The starting design was a 63-residue minibinder that laid its first helix against a helical face of a HEPN domain-containing protein from the Terrabacteria group. All structures and binding effects described here were computed, and none was measured.

Target sequence: MNPLPEHWLRFAREDLRMAELAFEDEIYNQTCFHAHQAIEKALKACLEAEGKLPPRTHKIADLIARVRGLSLSDLEGKSLRMDRFDIPPRYPDALPGMLPEGWPGRAEALEALDRAREALRRVEALR

Starting binder: MSEREFKSPEERDDYYYRFARIYFKMLKSGLRLSPEERESLDESIRQLPPEQRERLAAEFADL

A model of the two together, with the target as the first chain:
Amino acid sequence: MNPLPEHWLRFAREDLRMAELAFEDEIYNQTCFHAHQAIEKALKACLEAEGKLPPRTHKIADLIARVRGLSLSDLEGKSLRMDRFDIPPRYPDALPGMLPEGWPGRAEALEALDRAREALRRVEALR
Amino acid sequence: MSEREFKSPEERDDYYYRFARIYFKMLKSGLRLSPEERESLDESIRQLPPEQRERLAAEFADL
């Protein structure tokens, strides 16, 4: 397996930090958006390390199905919940990280943040 | 419609203030913004009342 692409990991770490800052400031849709982005980028790092081109998809479930070098089975069911967030462009007037029923609350944001922390921890352990 | 609802202009202003504040905290920690993130920050700042822009400038004057 090739080394993990450092630029994808750097982007993933930055999104995780953004999610943490958003959670501290109680902006829960931004927490969910950046948590989703952190997971997406961490999985794209794994795909590139396996010699695969990162697909254009933003769905975590599609990325998990393609990654082979890491056990993510416990995240697959939970990744379907992550993909429920509306992930539009990163402009603030687009209100990313929303649920179909509206604003995510603290519980939804904490769950998303914990998922991103775990995913990045596992990917980082491959170094 | 319901997915973008702010209860008041004050709530919307508070949201964009806190959104901009997150990006300034990132810059203060030494992280760089992508061109897309920079544009989002600039748009958030443009939507703020002048007094809130001055608050951000004062808080992050060392950037």
């Amino acid at each position: 397996m090739n080394p993990l692409p450092e630029h994808w990991l750097r982007f993933a770490r930055e999104d995780l930090r953004m999610a943490e800052l958003a959670f501290e400031d109680e902006i829960y849709n931004q927490t969910c958006f950046h948590a989703h982005q952190a997971i997406e980028k961490a999985l794209k790092a794994c795909l590139e390390a396996e010699g695969k081109l990162p697909p254009r998809t933003h769905k975590i479930a599609d990325l998990i199905a393609r990654v082979r070098g890491l056990s993510l089975s416990d995240l697959e069911g939970k990744s379907l919940r992550m993909d429920r967030f509306d992930i539009p462009p990163r402009y603030p007037d687009a209100l990313p990280g929303m649920l179909p029923e509206g604003w995510p609350g603290r519980a939804e944001a904490l769950e998303a943040l914990d998922r991103a922390r775990e995913a990045l921890r596992r990917v980082e352990a491959l170094r | 419609m319901s997915e973008r609802e702010f209860k008041s202009p004050e709530e919307r202003d508070d949201y964009y203030y806190r959104f901009a504040r997150i990006y300034f905290k990132m810059l203060k920690s030494g992280l760089r913004l992508s061109p897309e993130e920079r544009e989002s920050l600039d748009e958030s700042i443009r939507q703020l009342p002048p007094e809130q822009r001055e608050r951000l400038a004062a808080e992050f004057a060392d950037l």

The binder's Ile22 and Met26 covered the target's Met18 and Leu21, while its Arg21 and Lys25 paired with the target's Asp25. Nearby, its Phe6 and Tyr15 rested against Leu95 and Trp103 in a target loop. Below, residues belong to the binder unless assigned to the target, and each mutant was built from and compared with the best design so far.

The first mutant had tyrosine in place of Arg21, alanine in place of Lys25 and lysine in place of Glu39. Besides the salt bridges to target Asp25, Lys25 had touched target Leu21, and Glu39 had hydrogen-bonded to target Tyr91. The edits were predicted to weaken binding and were dropped. No reliable pose emerged, so lost charge pairing was only a possible cause.

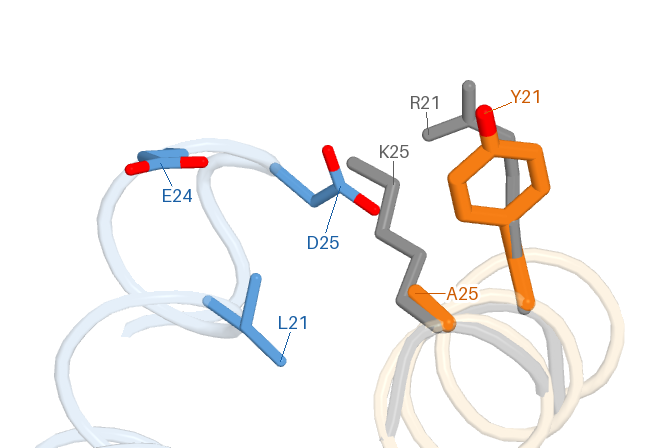
Alanine in place of Lys25 and tyrosine in place of Arg21 (old side chains gray, new orange), overlaid on the earlier pose beside target Leu21, Glu24 and Asp25 (blue). Each close-up shows one of several predicted models, with close polar atoms joined by dashes; a bond that most other predictions lack is treated as absent in the text.

Next came tyrosine in place of Glu5, whose backbone had hydrogen-bonded to target Trp103, and glutamate in place of Ser29, which had no stable partner. The pair was computed to be favorable and was carried forward. In a shifted pose, Tyr5 kept the backbone bond and lay against target Ala94, Leu95, Met98 and Trp103, while Glu29 formed a salt bridge with target Arg17. An aromatic ring on a nonpolar patch and an acid beside an arginine could each have helped.

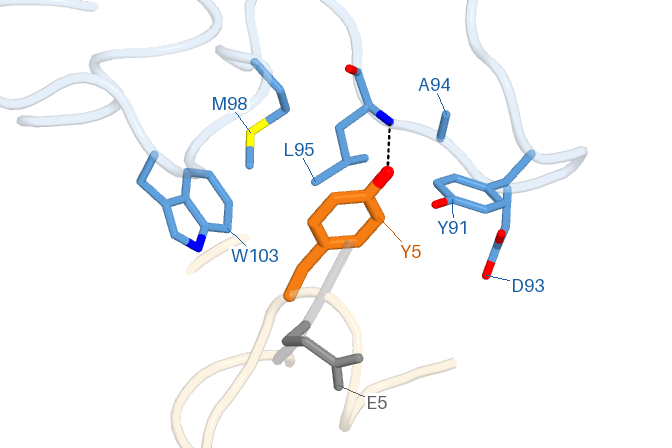
Tyrosine in place of Glu5, with target Ala94, Leu95, Met98 and Trp103.

The third mutant combined valine in place of Phe6, phenylalanine in place of Tyr15 and glutamine in place of Glu37. Both original rings had touched target Leu95 and Trp103, Tyr15 had also hydrogen-bonded to target Asn29, and Glu37 had no lasting contact. Binding was predicted to weaken, and the edits were discarded. The binder shifted, Val6 fell out of contact, Phe15 met target Ile27 and Pro92, and Gln37 grazed target Met18 and His34. A smaller side chain and a missing hydroxyl probably loosened the hold on the target loop.

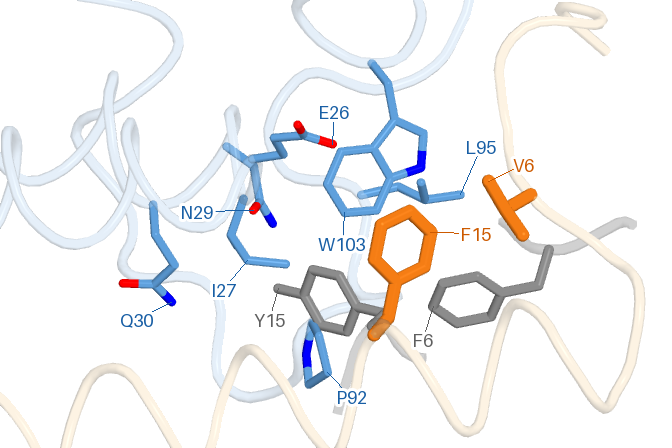
Phenylalanine in place of Tyr15 and valine in place of Phe6, with target Asn29, Leu95 and Trp103.

Phenylalanine was then put in place of Tyr16, which had only brushed target Leu95. Predicted binding was about the same, and tyrosine stayed. Phe16 found no regular partner, suggesting that this position contributed little.

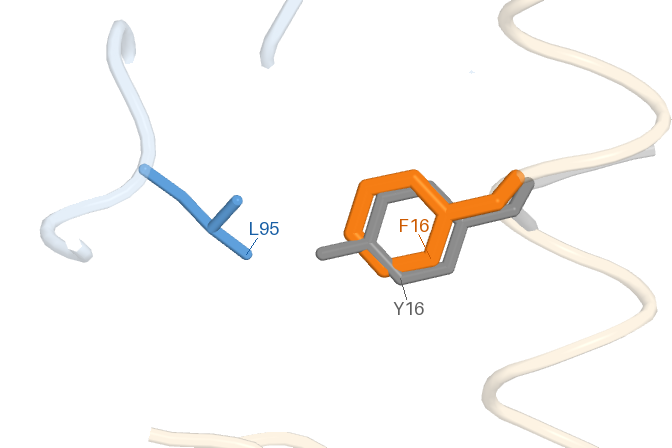
Phenylalanine in place of Tyr16, with target Leu95.

Another mutant carried lysine in place of Tyr5 and glutamate in place of Lys25. Tyr5 had covered the target's nonpolar loop patch, and Lys25 had engaged target Leu21 and Asp25. This combination was computed to be strongly unfavorable and was dropped. Its pose was uncertain, but removing the ring and setting an acid near target Asp25 were both plausible costs.

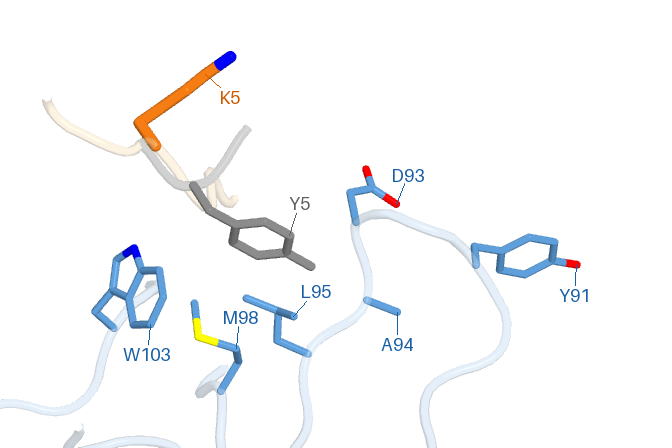
Lysine in place of Tyr5, with target Ala94, Leu95, Met98 and Trp103.

Asparagine in place of Lys25 was tried alone, at the same contact with target Leu21 and Asp25. The edit was predicted to weaken binding, so lysine remained. Asn25 made no salt bridge and scarcely reached target Leu21. Lysine's long hydrocarbon stem probably mattered, perhaps along with its charge.

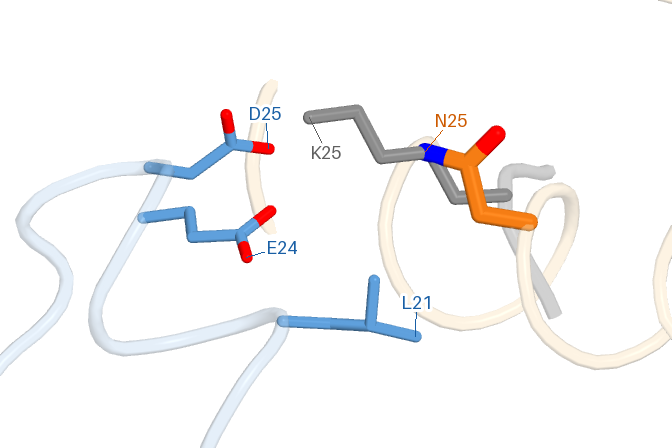
Asparagine in place of Lys25, with target Leu21, Glu24 and Asp25.

The seventh mutant had tryptophan in place of Arg18, alanine in place of Arg21 and leucine in place of Met26. Arg18 had touched target Ile27 and hydrogen-bonded to the backbone of target Asp25 and Glu26, Arg21 had paired with that aspartate, and Met26 had met target Met18. A large weakening of binding was predicted, and none was kept. The binder could not be placed with confidence, leaving tryptophan's bulk and the lost charges as tentative explanations.

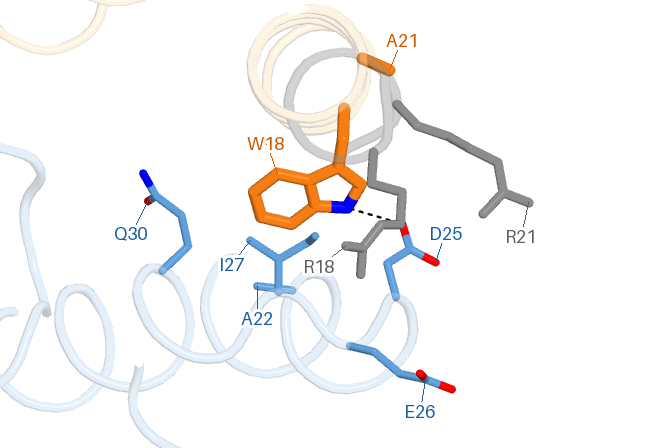
Tryptophan in place of Arg18 and alanine in place of Arg21, with target Asp25, Glu26 and Ile27.

Phenylalanine in place of Tyr16 returned, alongside methionine in place of Phe19 and lysine in place of Glu29. The old residues had, respectively, grazed target Leu95, rested on target Gln30 and paired with target Arg17. The set was computed to be unfavorable and was left behind. Phe16 made no stable contact, Met19 touched target Ile27 and Gln30, and Lys29 lay against target Leu21. Since Phe16 alone had been neutral, the lost salt bridge or the methionine seemed likelier causes.

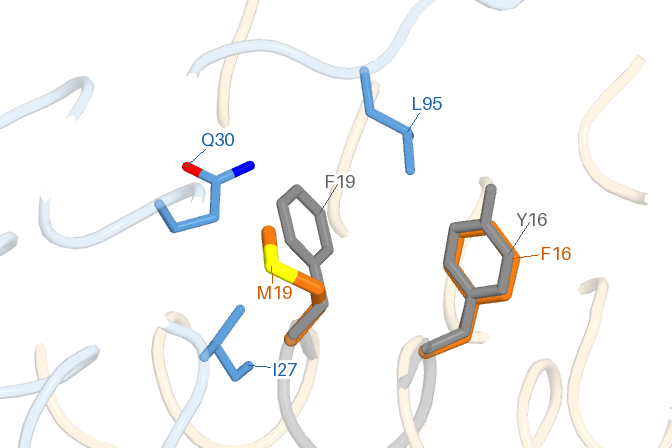
Methionine in place of Phe19 and phenylalanine in place of Tyr16, with target Ile27, Gln30 and Leu95.

The next edit put lysine in place of Arg18, which had lain on target Ile27 and bonded to the neighboring backbone. It was predicted to strengthen binding and joined the best design so far. Lys18 kept the packing but not the hydrogen bonds, and Leu31 regained a contact with target Glu14. Those bonds were apparently dispensable, though the local contacts did not explain the gain.

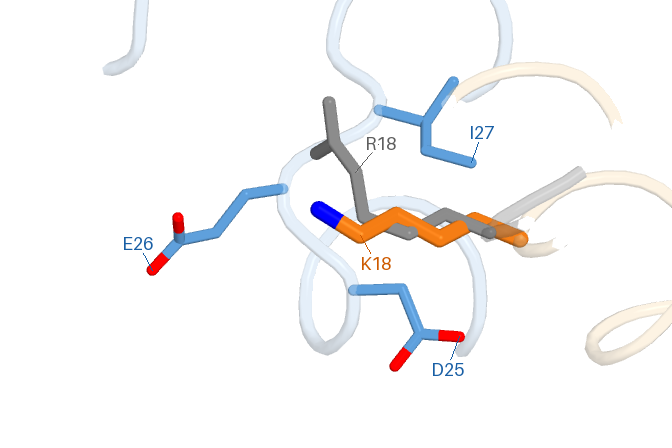
Lysine in place of Arg18, with target Asp25, Glu26 and Ile27.

Tyrosine in place of Leu31 altered the loop residue resting on target Glu14. This was computed to be favorable and was retained. Tyr31 touched both Glu14 and Arg17 of the target, probably because a broad ring could span the stems of these charged side chains.

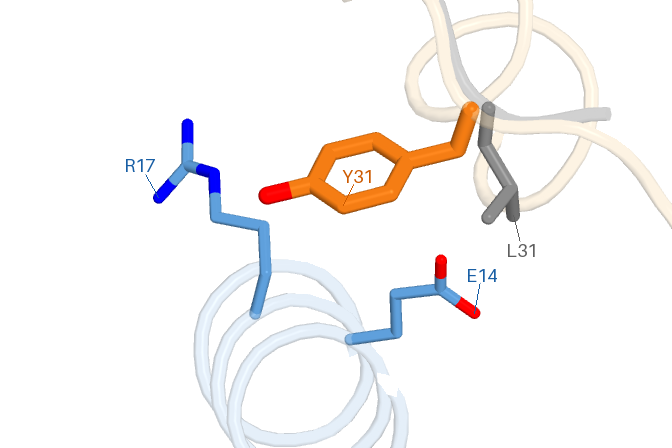
Tyrosine in place of Leu31, with target Glu14 and Arg17.

The eleventh mutant had asparagine in place of Lys18, which had touched target Ile27, and valine in place of Glu29, the partner of target Arg17. The edits were predicted to weaken binding greatly and were discarded. Asn18 still met target Ile27, but Val29 was unengaged and Tyr31 lost its contact with target Arg17. Leaving that arginine uncovered was a likely cost, although the two edits were not tested separately.

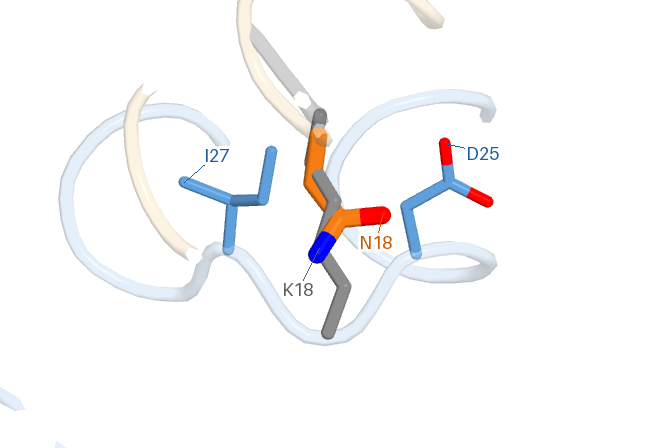
Asparagine in place of Lys18, with target Asp25 and Ile27.

Methionine in place of Tyr5, phenylalanine in place of Tyr15 and alanine in place of Lys18 followed. Both tyrosines had pressed against the target loop, Tyr15 had hydrogen-bonded to target Asn29 and Gln30, and Lys18 had touched target Ile27. The computed effect was strongly unfavorable, and the mutant was set aside. The pose moved, Met5 only skimmed target Trp103, and Phe15 lacked the hydrogen bonds, though it and Ala18 still met target Ile27. Losing aromatic coverage together with a polar anchor probably contributed.

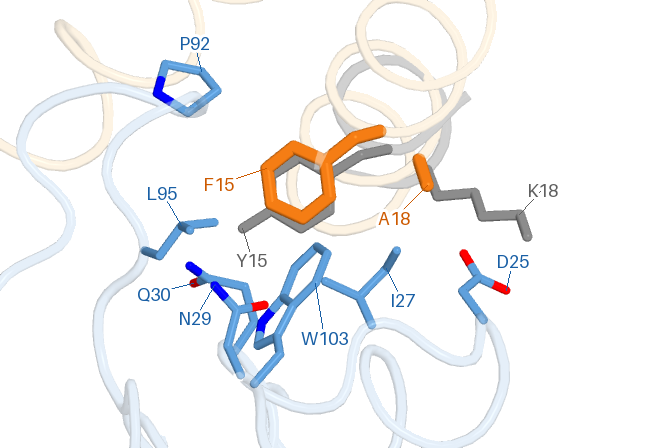
Phenylalanine in place of Tyr15 and alanine in place of Lys18, with target Ile27, Asn29, Gln30 and Trp103.

The next mutant brought tryptophan in place of Arg4 and phenylalanine in place of both Tyr16 and Tyr31. Arg4 had leaned on target Tyr91, Tyr16 had brushed target Leu95, and Tyr31 had covered target Glu14 and Arg17. Weaker binding was predicted, so none was adopted. Phe31 kept the same partners, but Trp4 and Phe16 had none, and both Tyr5's backbone bond and Phe6's contact with target Trp103 disappeared. This suggested a disturbed N-terminal binder loop, without excluding a role for Tyr31's hydroxyl.

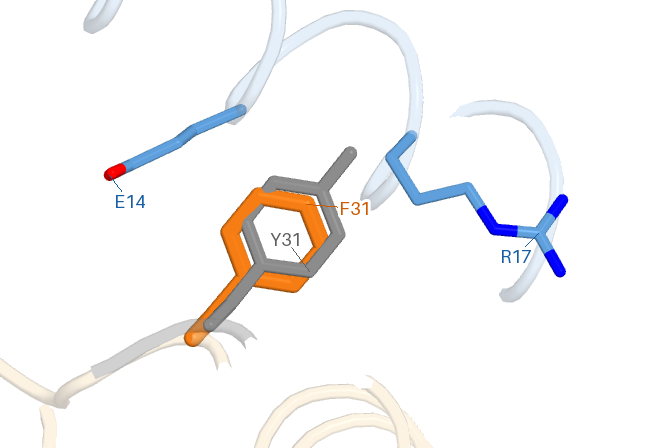
Phenylalanine in place of Tyr31, with target Glu14 and Arg17.

Alanine was then put in place of Ile22, which had sat among target Met18, Leu21, Ala22 and Ile27. The edit was predicted to strengthen binding and was carried forward. The alanine touched only target Met18 and Leu21, but Tyr23 gained a hydrogen bond to target His34. A smaller side chain may have let the helix settle more comfortably.

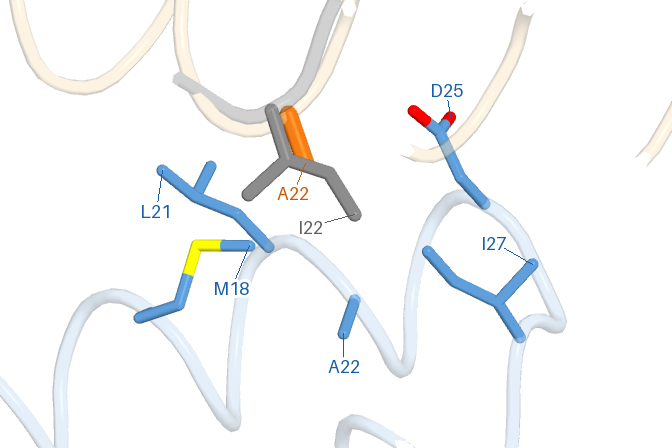
Alanine in place of Ile22, with target Met18, Leu21, Ala22 and Ile27.

The fifteenth mutant had serine in place of Met1, leucine in place of Phe19 and valine in place of Met26. Met1 had grazed target Asp93, Phe19 had met target Gln30, and Met26 had spread over target Glu14, Arg17, Met18 and Leu21. Together the edits were computed to be favorable, and all were kept. Ser1 remained marginal, Leu19 touched target Ile27 and Gln30, and Val26 touched target Arg17 and Met18. Tyr15, Tyr23 and Glu29 gained packing, although Lys25 lost its salt bridge. Compact side chains may have improved the fit, but no single edit could be credited.

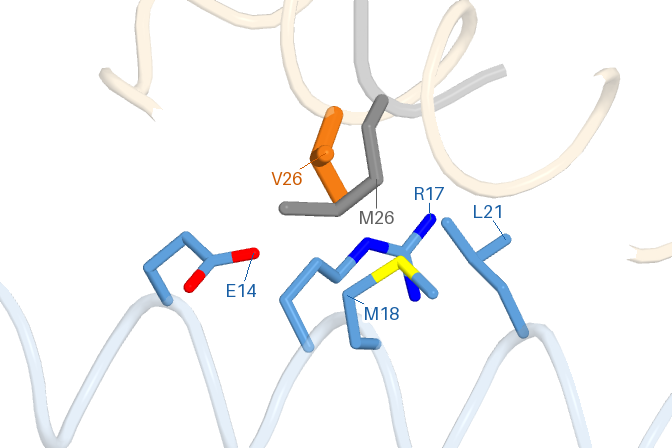
Valine in place of Met26, with target Glu14, Arg17, Met18 and Leu21.

Leucine was tried in place of Arg4, which by then touched target Tyr91 and paired with target Asp93. Computed binding hardly changed, and arginine was retained. Leu4 held neither contact, implying that these interactions added little, as is common for salt bridges exposed to water.

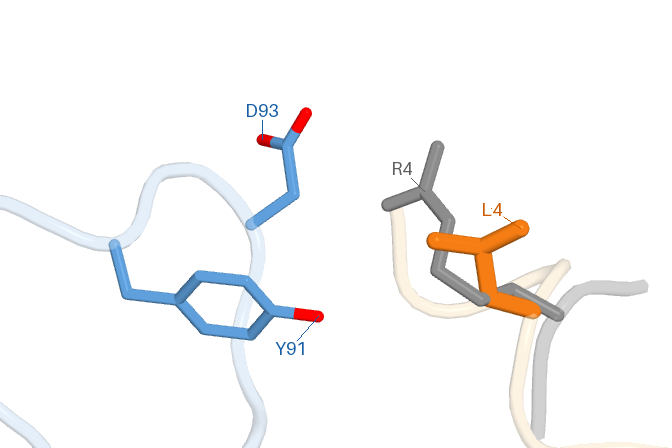
Leucine in place of Arg4, with target Tyr91 and Asp93.

Another mutant combined leucine in place of Lys18, serine in place of Leu19 and glutamine in place of Val26. Lys18 had rested on target Asp25, Leu19 on target Ile27 and Gln30, and Val26 on target Arg17 and Met18. The edits were predicted to weaken binding sharply and were dropped. No dependable pose was obtained, but polar groups at nonpolar contacts and a lost charge near target Asp25 could have been responsible.

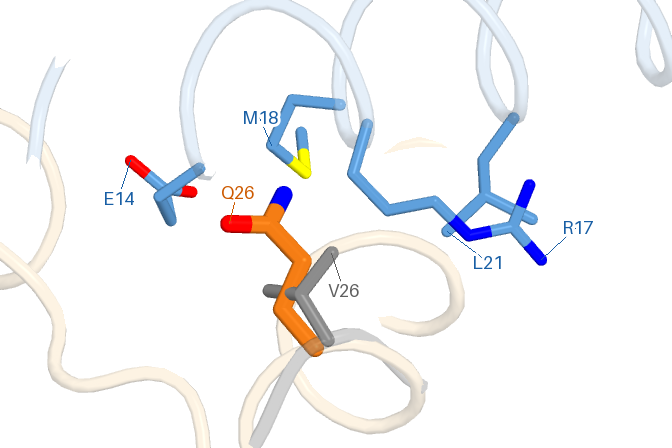
Glutamine in place of Val26, overlaid on the earlier pose beside target Glu14, Arg17, Met18 and Leu21.

The best design overall was the fifteenth mutant, which had a confidently modelled interface and was predicted to bind far better than the start. It had acquired Ser1, Tyr5, Lys18, Leu19, Ala22, Val26, Glu29 and Tyr31.

Final binder: SSERYFKSPEERDDYYYKLARAYFKVLKEGYRLSPEERESLDESIRQLPPEQRERLAAEFADL

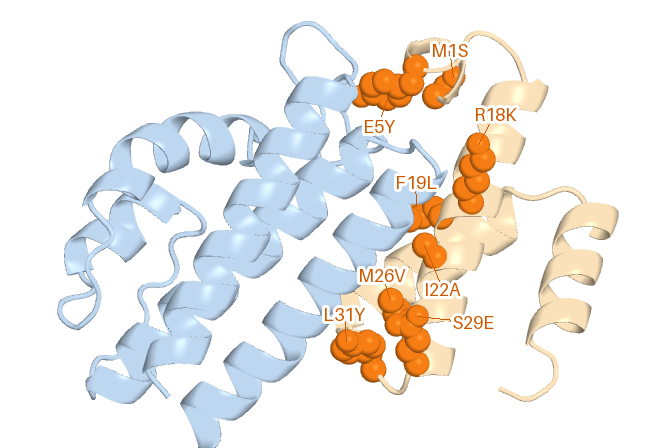
The final complex, with the target pale blue, the binder pale orange and side chains that differ from the start as orange spheres.

Against this target, the predictions favored aromatic residues at binder positions 5, 6 and 15, gathered around target Leu95 and Trp103, with tyrosine at 15 to hydrogen-bond to target Asn29 and Gln30. Along the binder helix they favored modest nonpolar side chains at 19, 22 and 26, facing target Ile27 and Met18, with Tyr23 reaching target His34. Near target Asp25 and Leu21, the preferred arrangement was lysine at 18 and 25 with arginine at 21, while target Arg17 was best served by glutamate at 29 and tyrosine at 31. The predictions disfavored mutants that stripped the aromatic cluster, removed positive residues near target Asp25, left target Arg17 unpaired or made positions 19 and 26 polar, although most of that evidence came from combined edits.